Side-chain replacements in a minibinder designed against AsbD

The starting design was a helical minibinder of 78 residues, modelled with its second and third helices against the petrobactin biosynthesis protein AsbD from Bacillales. All structures and effects described here were computed rather than measured, and real binding may differ.

Target sequence: MTRQQLIKSIYDIMENSLELQTLSSFNEDARLNEDLYMDSIMVLQLILHIELDLGISIPDEVLVPRDFKTVGTLASFLEKQQKVV

Starting design: MSREEELEEIWESFDEAEDEIKEEIKENGANKEEAEFFLEIFPKRKRLLKLLADELSIDQLKKLAKVFVEIFLKRVKQ

Predicted structure:
């Protein structure tokens, strides 16, 4: 998937599965915690939806962390995960 | 109930959910590649919950486990 397709998928999951009320603030630079008000549990929910909907496997050591500061950072990470074979 | 007993209940509930997910895969006719992917990921998320058990409260772990199971079942039933 392209980066733009990944960002759209992230938006769709946030809207439909997480039912976020903060999506008026959504853009690539939006910070997941500070701008979209996602706590760690919501980020993990988002990641699981991404894994299952897109068939992308994400390592556990990434899921414990602070590596997902923004929508763009998450999209870039997912783009790299698709290329790791 | 002690923390250890509550954790045990969470793990047992997750194992029972795994069995339910396997049955739903059979009933809903998920293709072989998709079924294999779901069954590969589910145990990894159990491992993740165990890694987080030292950092999260029982209530947080219960919520996360329930959400994981619901997401898996919803995806499988589609």
């Amino acid at each position: 998937m392209t980066r733009q397709q990944l960002i759209k998928s992230i938006y769709d999951i946030m809207e439909n599965s997480l039912e976020l009320q903060t999506l008026s603030s959504f853009n690539e630079d939006a910070r997941l915690n500070e701008d979209l008000y996602m706590d760690s549990i919501m980020v993990l929910q988002l990641i699981l939806h991404i894994e299952l909907d897109l068939g992308i496997s994400i390592p556990d050591e990434v899921l414990v962390p602070r590596d997902f500061k923004t929508v763009g950072t998450l999209a870039s990470f997912l783009e790299k995960q698709q290329k790791v074979v | 109930m002690s923390r250890e007993e509550e954790l045990e209940e969470i793990w047992e509930s997750f194992d029972e959910a795994e069995d339910e997910i396997k049955e739903e895969i059979k009933e809903n006719g998920a293709n072989k590649e998709e079924a294999e992917f779901f069954l590969e990921i589910f145990p990894k998320r159990k491992r993740l919950l165990k890694l987080l058990a030292d950092e999260l409260s029982i209530d947080q772990l219960k919520k996360l486990a329930k959400v994981f199971v619901e997401i898996f079942l919803k995806r499988v039933k589609q």

From the binder's third helix, Leu64, Val67, Phe68, Ile71 and Phe72 covered a largely nonpolar helical surface formed by target Ile41, Leu44, Gln45, Leu48, His49 and Leu52, while binder Arg75 paired with target Asp53. From the second helix, Phe37 and Ile41 lay against the target loop spanning Gly55 to Ser57, and Phe38 and Leu48 met target Leu52 and Leu63, respectively. Binder Arg45 and Arg47 faced an acidic patch made by target Glu51 and Asp60. Each round modified the current lead, initially this design, and was compared with it.

In the first round, L64H was predicted to weaken binding. Leu64, on the binder's third helix, had rested against target Ile41 and Leu44, whereas histidine reached only Ile41. A flat, polar ring was probably a poorer match than leucine for these aliphatic side chains.

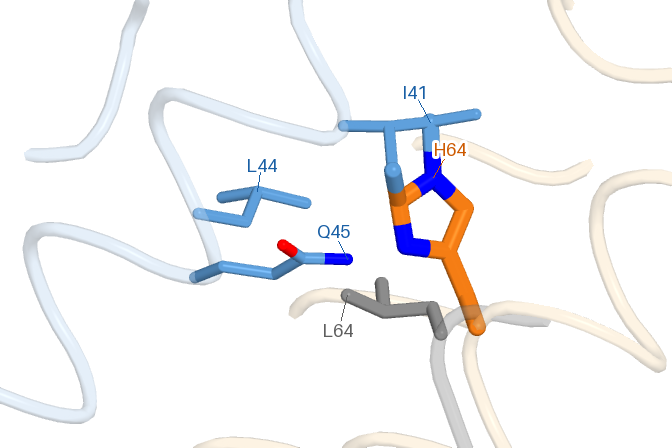
The L64H replacement beside target Ile41, Leu44 and Gln45, with the old side chain in gray, the new one in orange and target residues in blue. Throughout, dashed lines are the polar contacts of just the one model drawn; only those that persist from model to model count as bonds in the text.

The E55P/L64E variant of the second round showed greatly reduced binding in the model, and the binder could not be placed reliably. Binder Glu55 had only grazed target Val64, but proline could have disturbed the end of the second helix. Glutamate at binder position 64 would have brought a charge to the nonpolar Ile41 and Leu44 of the target. Either might have been responsible.

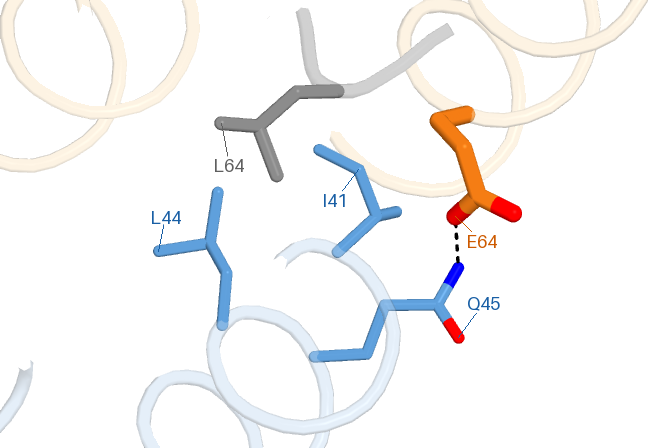
The L64E replacement with target Ile41, Leu44 and Gln45.

With F37W/F72L in the third round, binding was expected to fall sharply, and no dependable complex emerged. Binder Phe37 had lain against target Gly55 and Ile56, and binder Phe72 against target Leu48 and Leu52. Tryptophan may have been too bulky for the loop, or leucine too small to cover the helix.

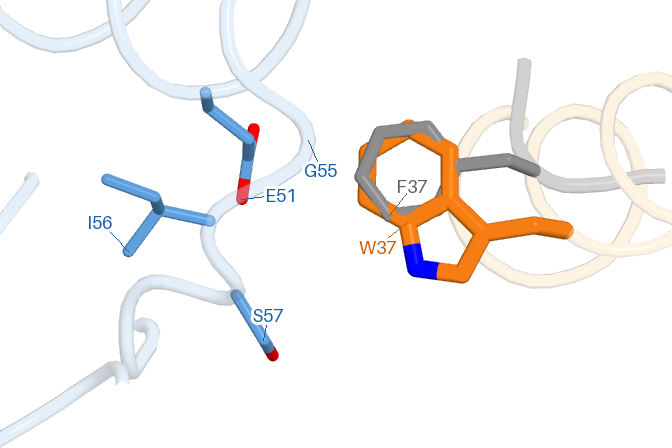
The F37W replacement with target Glu51, Gly55, Ile56 and Ser57.

In the fourth round, predicted recognition of the target was much poorer for D19K/R45F, whose position on the target was uncertain. Asp19, on the binder's first helix, had made no consistent contact. Binder Arg45 had touched target Leu48, formed salt bridges with Glu51 and Asp60, and hydrogen-bonded to the Ile58 backbone. Phenylalanine can supply none of those polar interactions, making R45F the likelier cause.

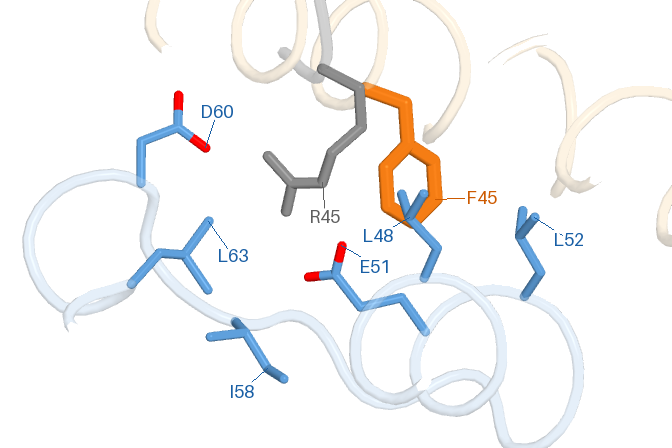
The R45F replacement with target Leu48, Glu51, Leu52, Ile58, Asp60 and Leu63.

The fifth round introduced F37Y/L51N, which was predicted to weaken binding. Binder Tyr37 stayed against target Gly55 and gained a hydrogen bond to the Glu51 backbone, but lost Ile56. At binder position 51, asparagine gave up the faint contact leucine had made with target Asp60. The added hydrogen bond evidently did not offset the cost of the paired replacements.

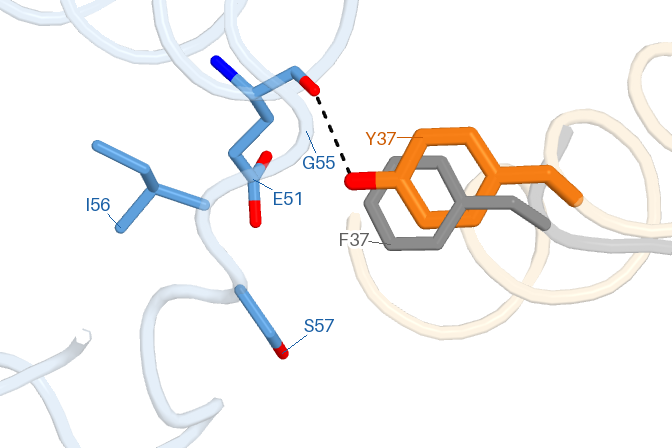
The F37Y replacement with target Glu51, Gly55, Ile56 and Ser57.

The Q60L/R75N variant showed reduced binding in the sixth round's prediction. Binder Gln60 had brushed target Ile41, and leucine made no lasting contact. Binder Asn75 touched target Leu52 but lacked the arginine's hydrogen bond to that residue's backbone and its salt bridge with Asp53. Losing these polar links plausibly outweighed a new contact between binder Ile71 and target Gln45.

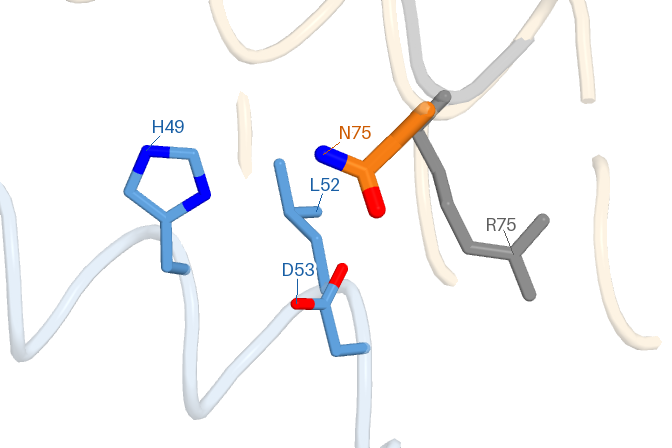
The R75N replacement with target His49, Leu52 and Asp53.

In the seventh round, R45M/K63E was expected to decrease binding greatly, and the model found no reliable arrangement. Binder Lys63 had been only marginally in contact with target Gln45. Methionine at binder position 45 retained a long, flexible chain but no charge to pair with target Glu51 and Asp60. Together with the fourth round, this suggested a need for arginine's charged group, although neither round changed it alone.

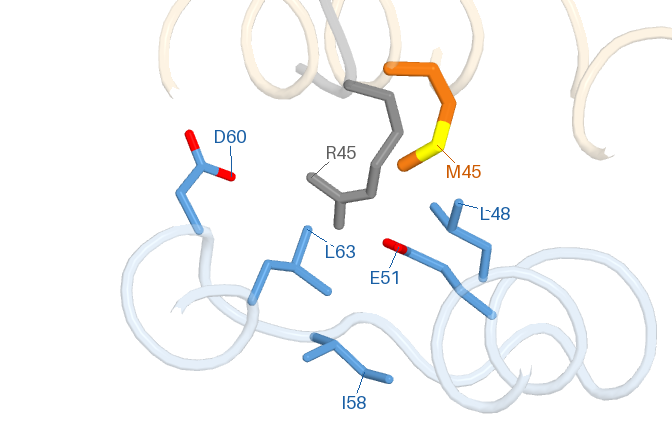
The R45M replacement with target Leu48, Glu51, Ile58, Asp60 and Leu63.

For F68H in the eighth round, computed recognition was much poorer, with no trustworthy placement of the binder. Phe68, in the middle of the binder's third helix, had been seated against target Leu48. Because this replacement came alone, it suggested that a smaller, more polar ring could not stand in for phenylalanine on this hydrophobic surface.

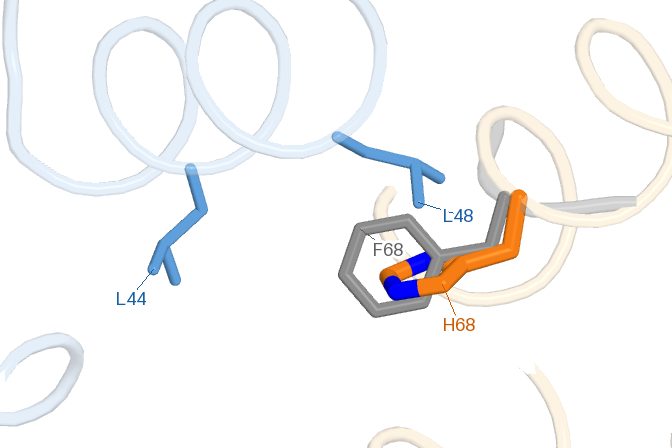
The F68H replacement with target Leu44 and Leu48, shown with the variant superimposed on the earlier design's pose.

In the ninth round, V67I was predicted to strengthen binding, and the variant became the current lead. Valine and isoleucine at this position on the binder's third helix both leaned against target Gln45, so no new partner explained the gain. The extra carbon may simply have filled the space more closely.

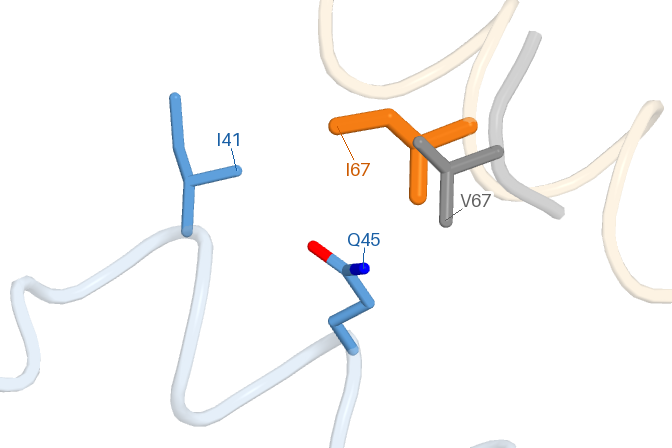
The V67I replacement with target Ile41 and Gln45.

The tenth round's I41L/L51R variant showed improved binding in the model, and both replacements were carried forward. Binder Ile41 had touched only target Ser57, while leucine also reached Glu51 and Leu52. Binder Leu51, which in the current lead lay against target Asp60 and Val64, became an arginine that hydrogen-bonded to the backbones of Asp60 and Leu63.

Nearby, binder Leu48 gained target Leu44, binder Leu52 left target Val64, and binder Arg45 lost its contact with target Leu48 and its salt bridge with Asp60. Broader packing at binder position 41 and the new polar links from position 51 could each have contributed to the net gain.

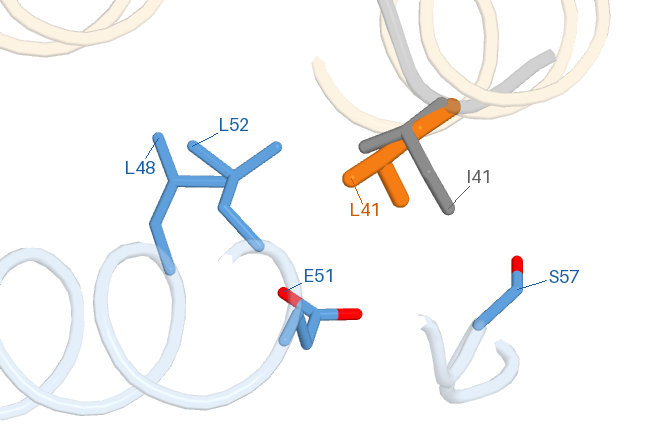
The I41L replacement with target Leu48, Glu51, Leu52 and Ser57.

With E6K/L52Q in the eleventh round, binding was expected to increase, and this variant became the current lead. Position 6, on the binder's first helix, stayed clear of the target with either side chain. Binder Gln52 settled against target Leu44, which leucine had only skimmed.

Binder Arg51 exchanged its backbone hydrogen bonds for a salt bridge with target Asp60, and binder Arg47 moved against that same aspartate. Binder Arg45 regained target Leu48, while binder Leu41 lost target Ser57. L52Q was the more direct candidate for these shifts, but an effect of the charge reversal in E6K could not be excluded.

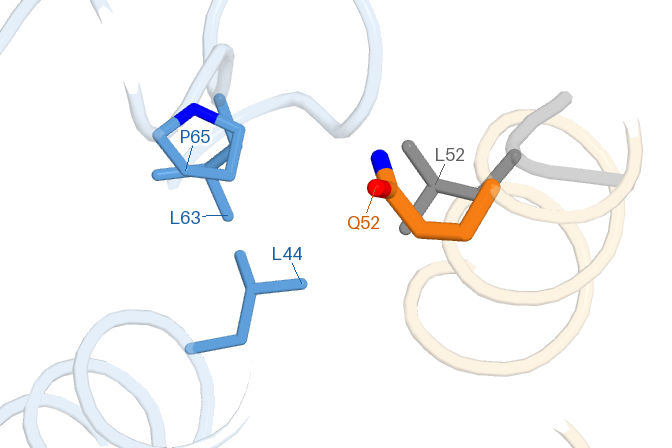
The L52Q replacement with target Leu44, Leu63 and Pro65.

In the twelfth round, predicted recognition was much poorer for F37R/P43A. In the current lead, binder Phe37 covered target Glu51, Leu52, Gly55, Ile56 and Ser57, whereas arginine made just a hydrogen bond to the Glu51 backbone. Binder position 43 had no stable target contact as proline or alanine. Binder Lys44 shifted from target Ser57 to Glu51, Ile58 and Asp60, while binder Arg45 lost its bond to the Ile58 backbone and binder Arg47 its packing against Asp60. Loss of the ring's broad coverage seemed the likeliest cause.

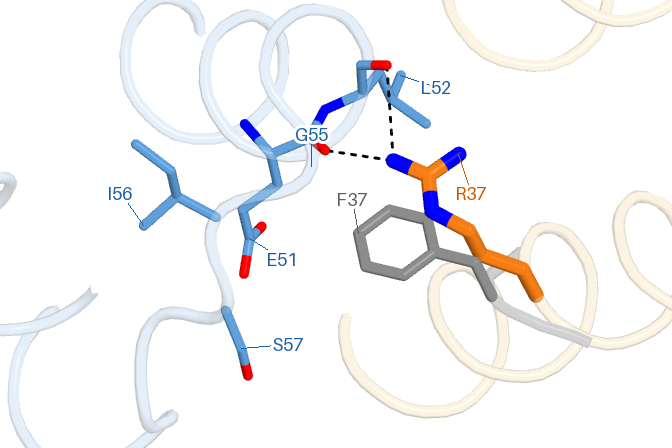
The F37R replacement with target Glu51, Leu52, Gly55, Ile56 and Ser57.

The thirteenth round tested L48M, which was predicted to weaken binding greatly. At this position on the binder's second helix, methionine kept leucine's contact with target Leu63 and added Leu44. The contacts therefore did not explain the decline, although a flexible, unbranched chain may have fitted less firmly.

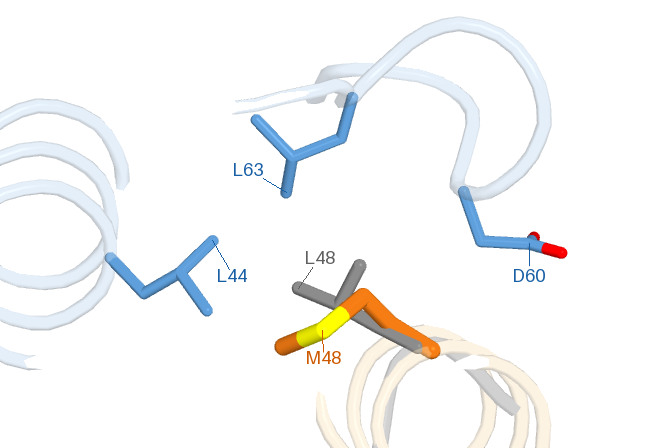
The L48M replacement with target Leu44, Asp60 and Leu63.

The L56F/Q60E variant of the fourteenth round showed essentially unchanged binding in the model and was not adopted. In the loop between the binder's second and third helices, Phe56 rested on target Ser40, where leucine had only lightly touched Ser40 and Ile41. Binder Glu60 met target Ile41 as glutamine had.

Binder Leu41 and Leu48 gained target Ser57 and Asp60, respectively, and binder Gln52 traded target Leu44 for a hydrogen bond to the Leu63 backbone. Binder Arg75 lost its bond to the backbone of target Leu52. These gains and losses appeared to balance.

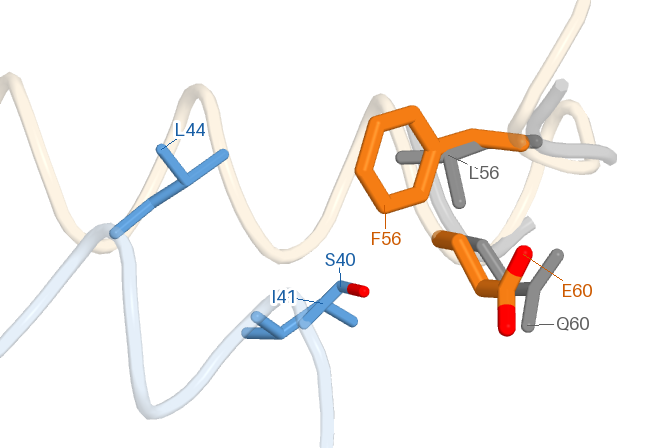
The L56F/Q60E replacements with target Ser40, Ile41 and Leu44.

In the fifteenth round, F37W/F68W was expected to decrease binding greatly. Binder Trp37 retained only target Ser57 from the phenylalanine's broad footprint, and binder Trp68 kept target Leu48 but lost Leu44. The hydrogen bond from binder Lys44 to target Ser57 also disappeared, as did the packing of binder Arg47 and the salt bridge of binder Arg51 with target Asp60. One or both larger rings may have kept the binder from seating closely.

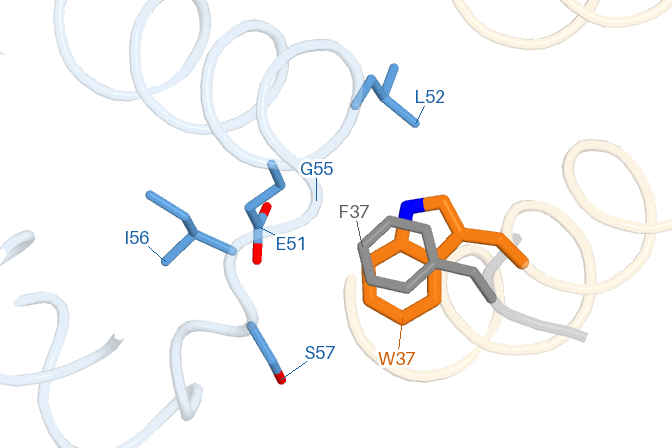
The F37W replacement with target Glu51, Leu52, Gly55, Ile56 and Ser57.

For F37R alone, in the sixteenth round, computed recognition was much poorer. The arginine touched target Leu52 and hydrogen-bonded to its backbone, but abandoned Glu51 and the Gly55 to Ser57 loop. Binder Lys44 and Arg45 lost their hydrogen bonds to that loop at Ser57 and Ile58, although binder Arg51 gained one to the backbone of target Asp60. F37R was thus sufficient for a large predicted loss without P43A, probably because arginine could not reproduce the ring's flat, nonpolar contact.

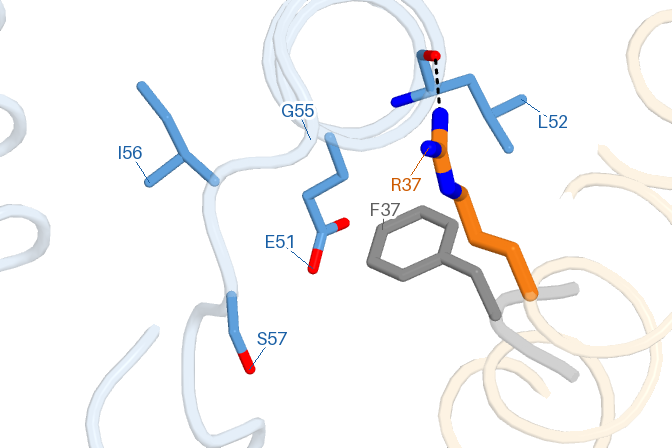
The F37R replacement with target Glu51, Leu52, Gly55, Ile56 and Ser57.

The best design overall came from the eleventh round and carried E6K/I41L/L51R/L52Q/V67I. It was predicted to bind far better than the starting design, and its interface was modelled with confidence.

Final design: MSREEKLEEIWESFDEAEDEIKEEIKENGANKEEAEFFLELFPKRKRLLKRQADELSIDQLKKLAKIFVEIFLKRVKQ

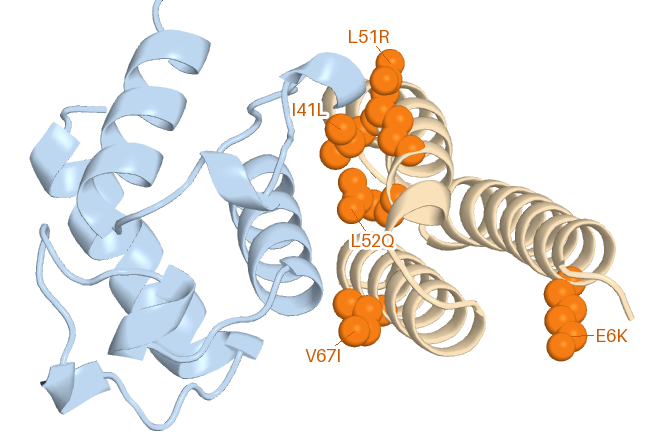
The whole final complex, with the target in pale blue, the binder in pale orange and side chains that differ from the start as orange spheres.

The predictions favored a binder that covered the target's nonpolar helical surface, from Ile41 to Leu52, with closely fitted hydrophobic side chains: Leu64, Ile67, Phe68, Ile71 and Phe72. They also favored binder Phe37 against the target's Gly55 to Ser57 loop and binder Leu48 against target Leu63. Binder Leu41, beside target Glu51 and Leu52, and binder Gln52, beside target Leu44, each arrived as part of a favorable pair.

Around this core, the predictions favored arginines facing the target's acidic residues, with binder Arg45 at Glu51, Arg47 and Arg51 at Asp60, and Arg75 at Asp53. The clearest replacements to avoid, each unfavorable alone, were histidine at binder position 64 or 68, arginine at 37 and methionine at 48. Paired replacements also argued, less conclusively, against tyrosine or tryptophan at 37, tryptophan at 68 and removal of the charge at 45 or 75.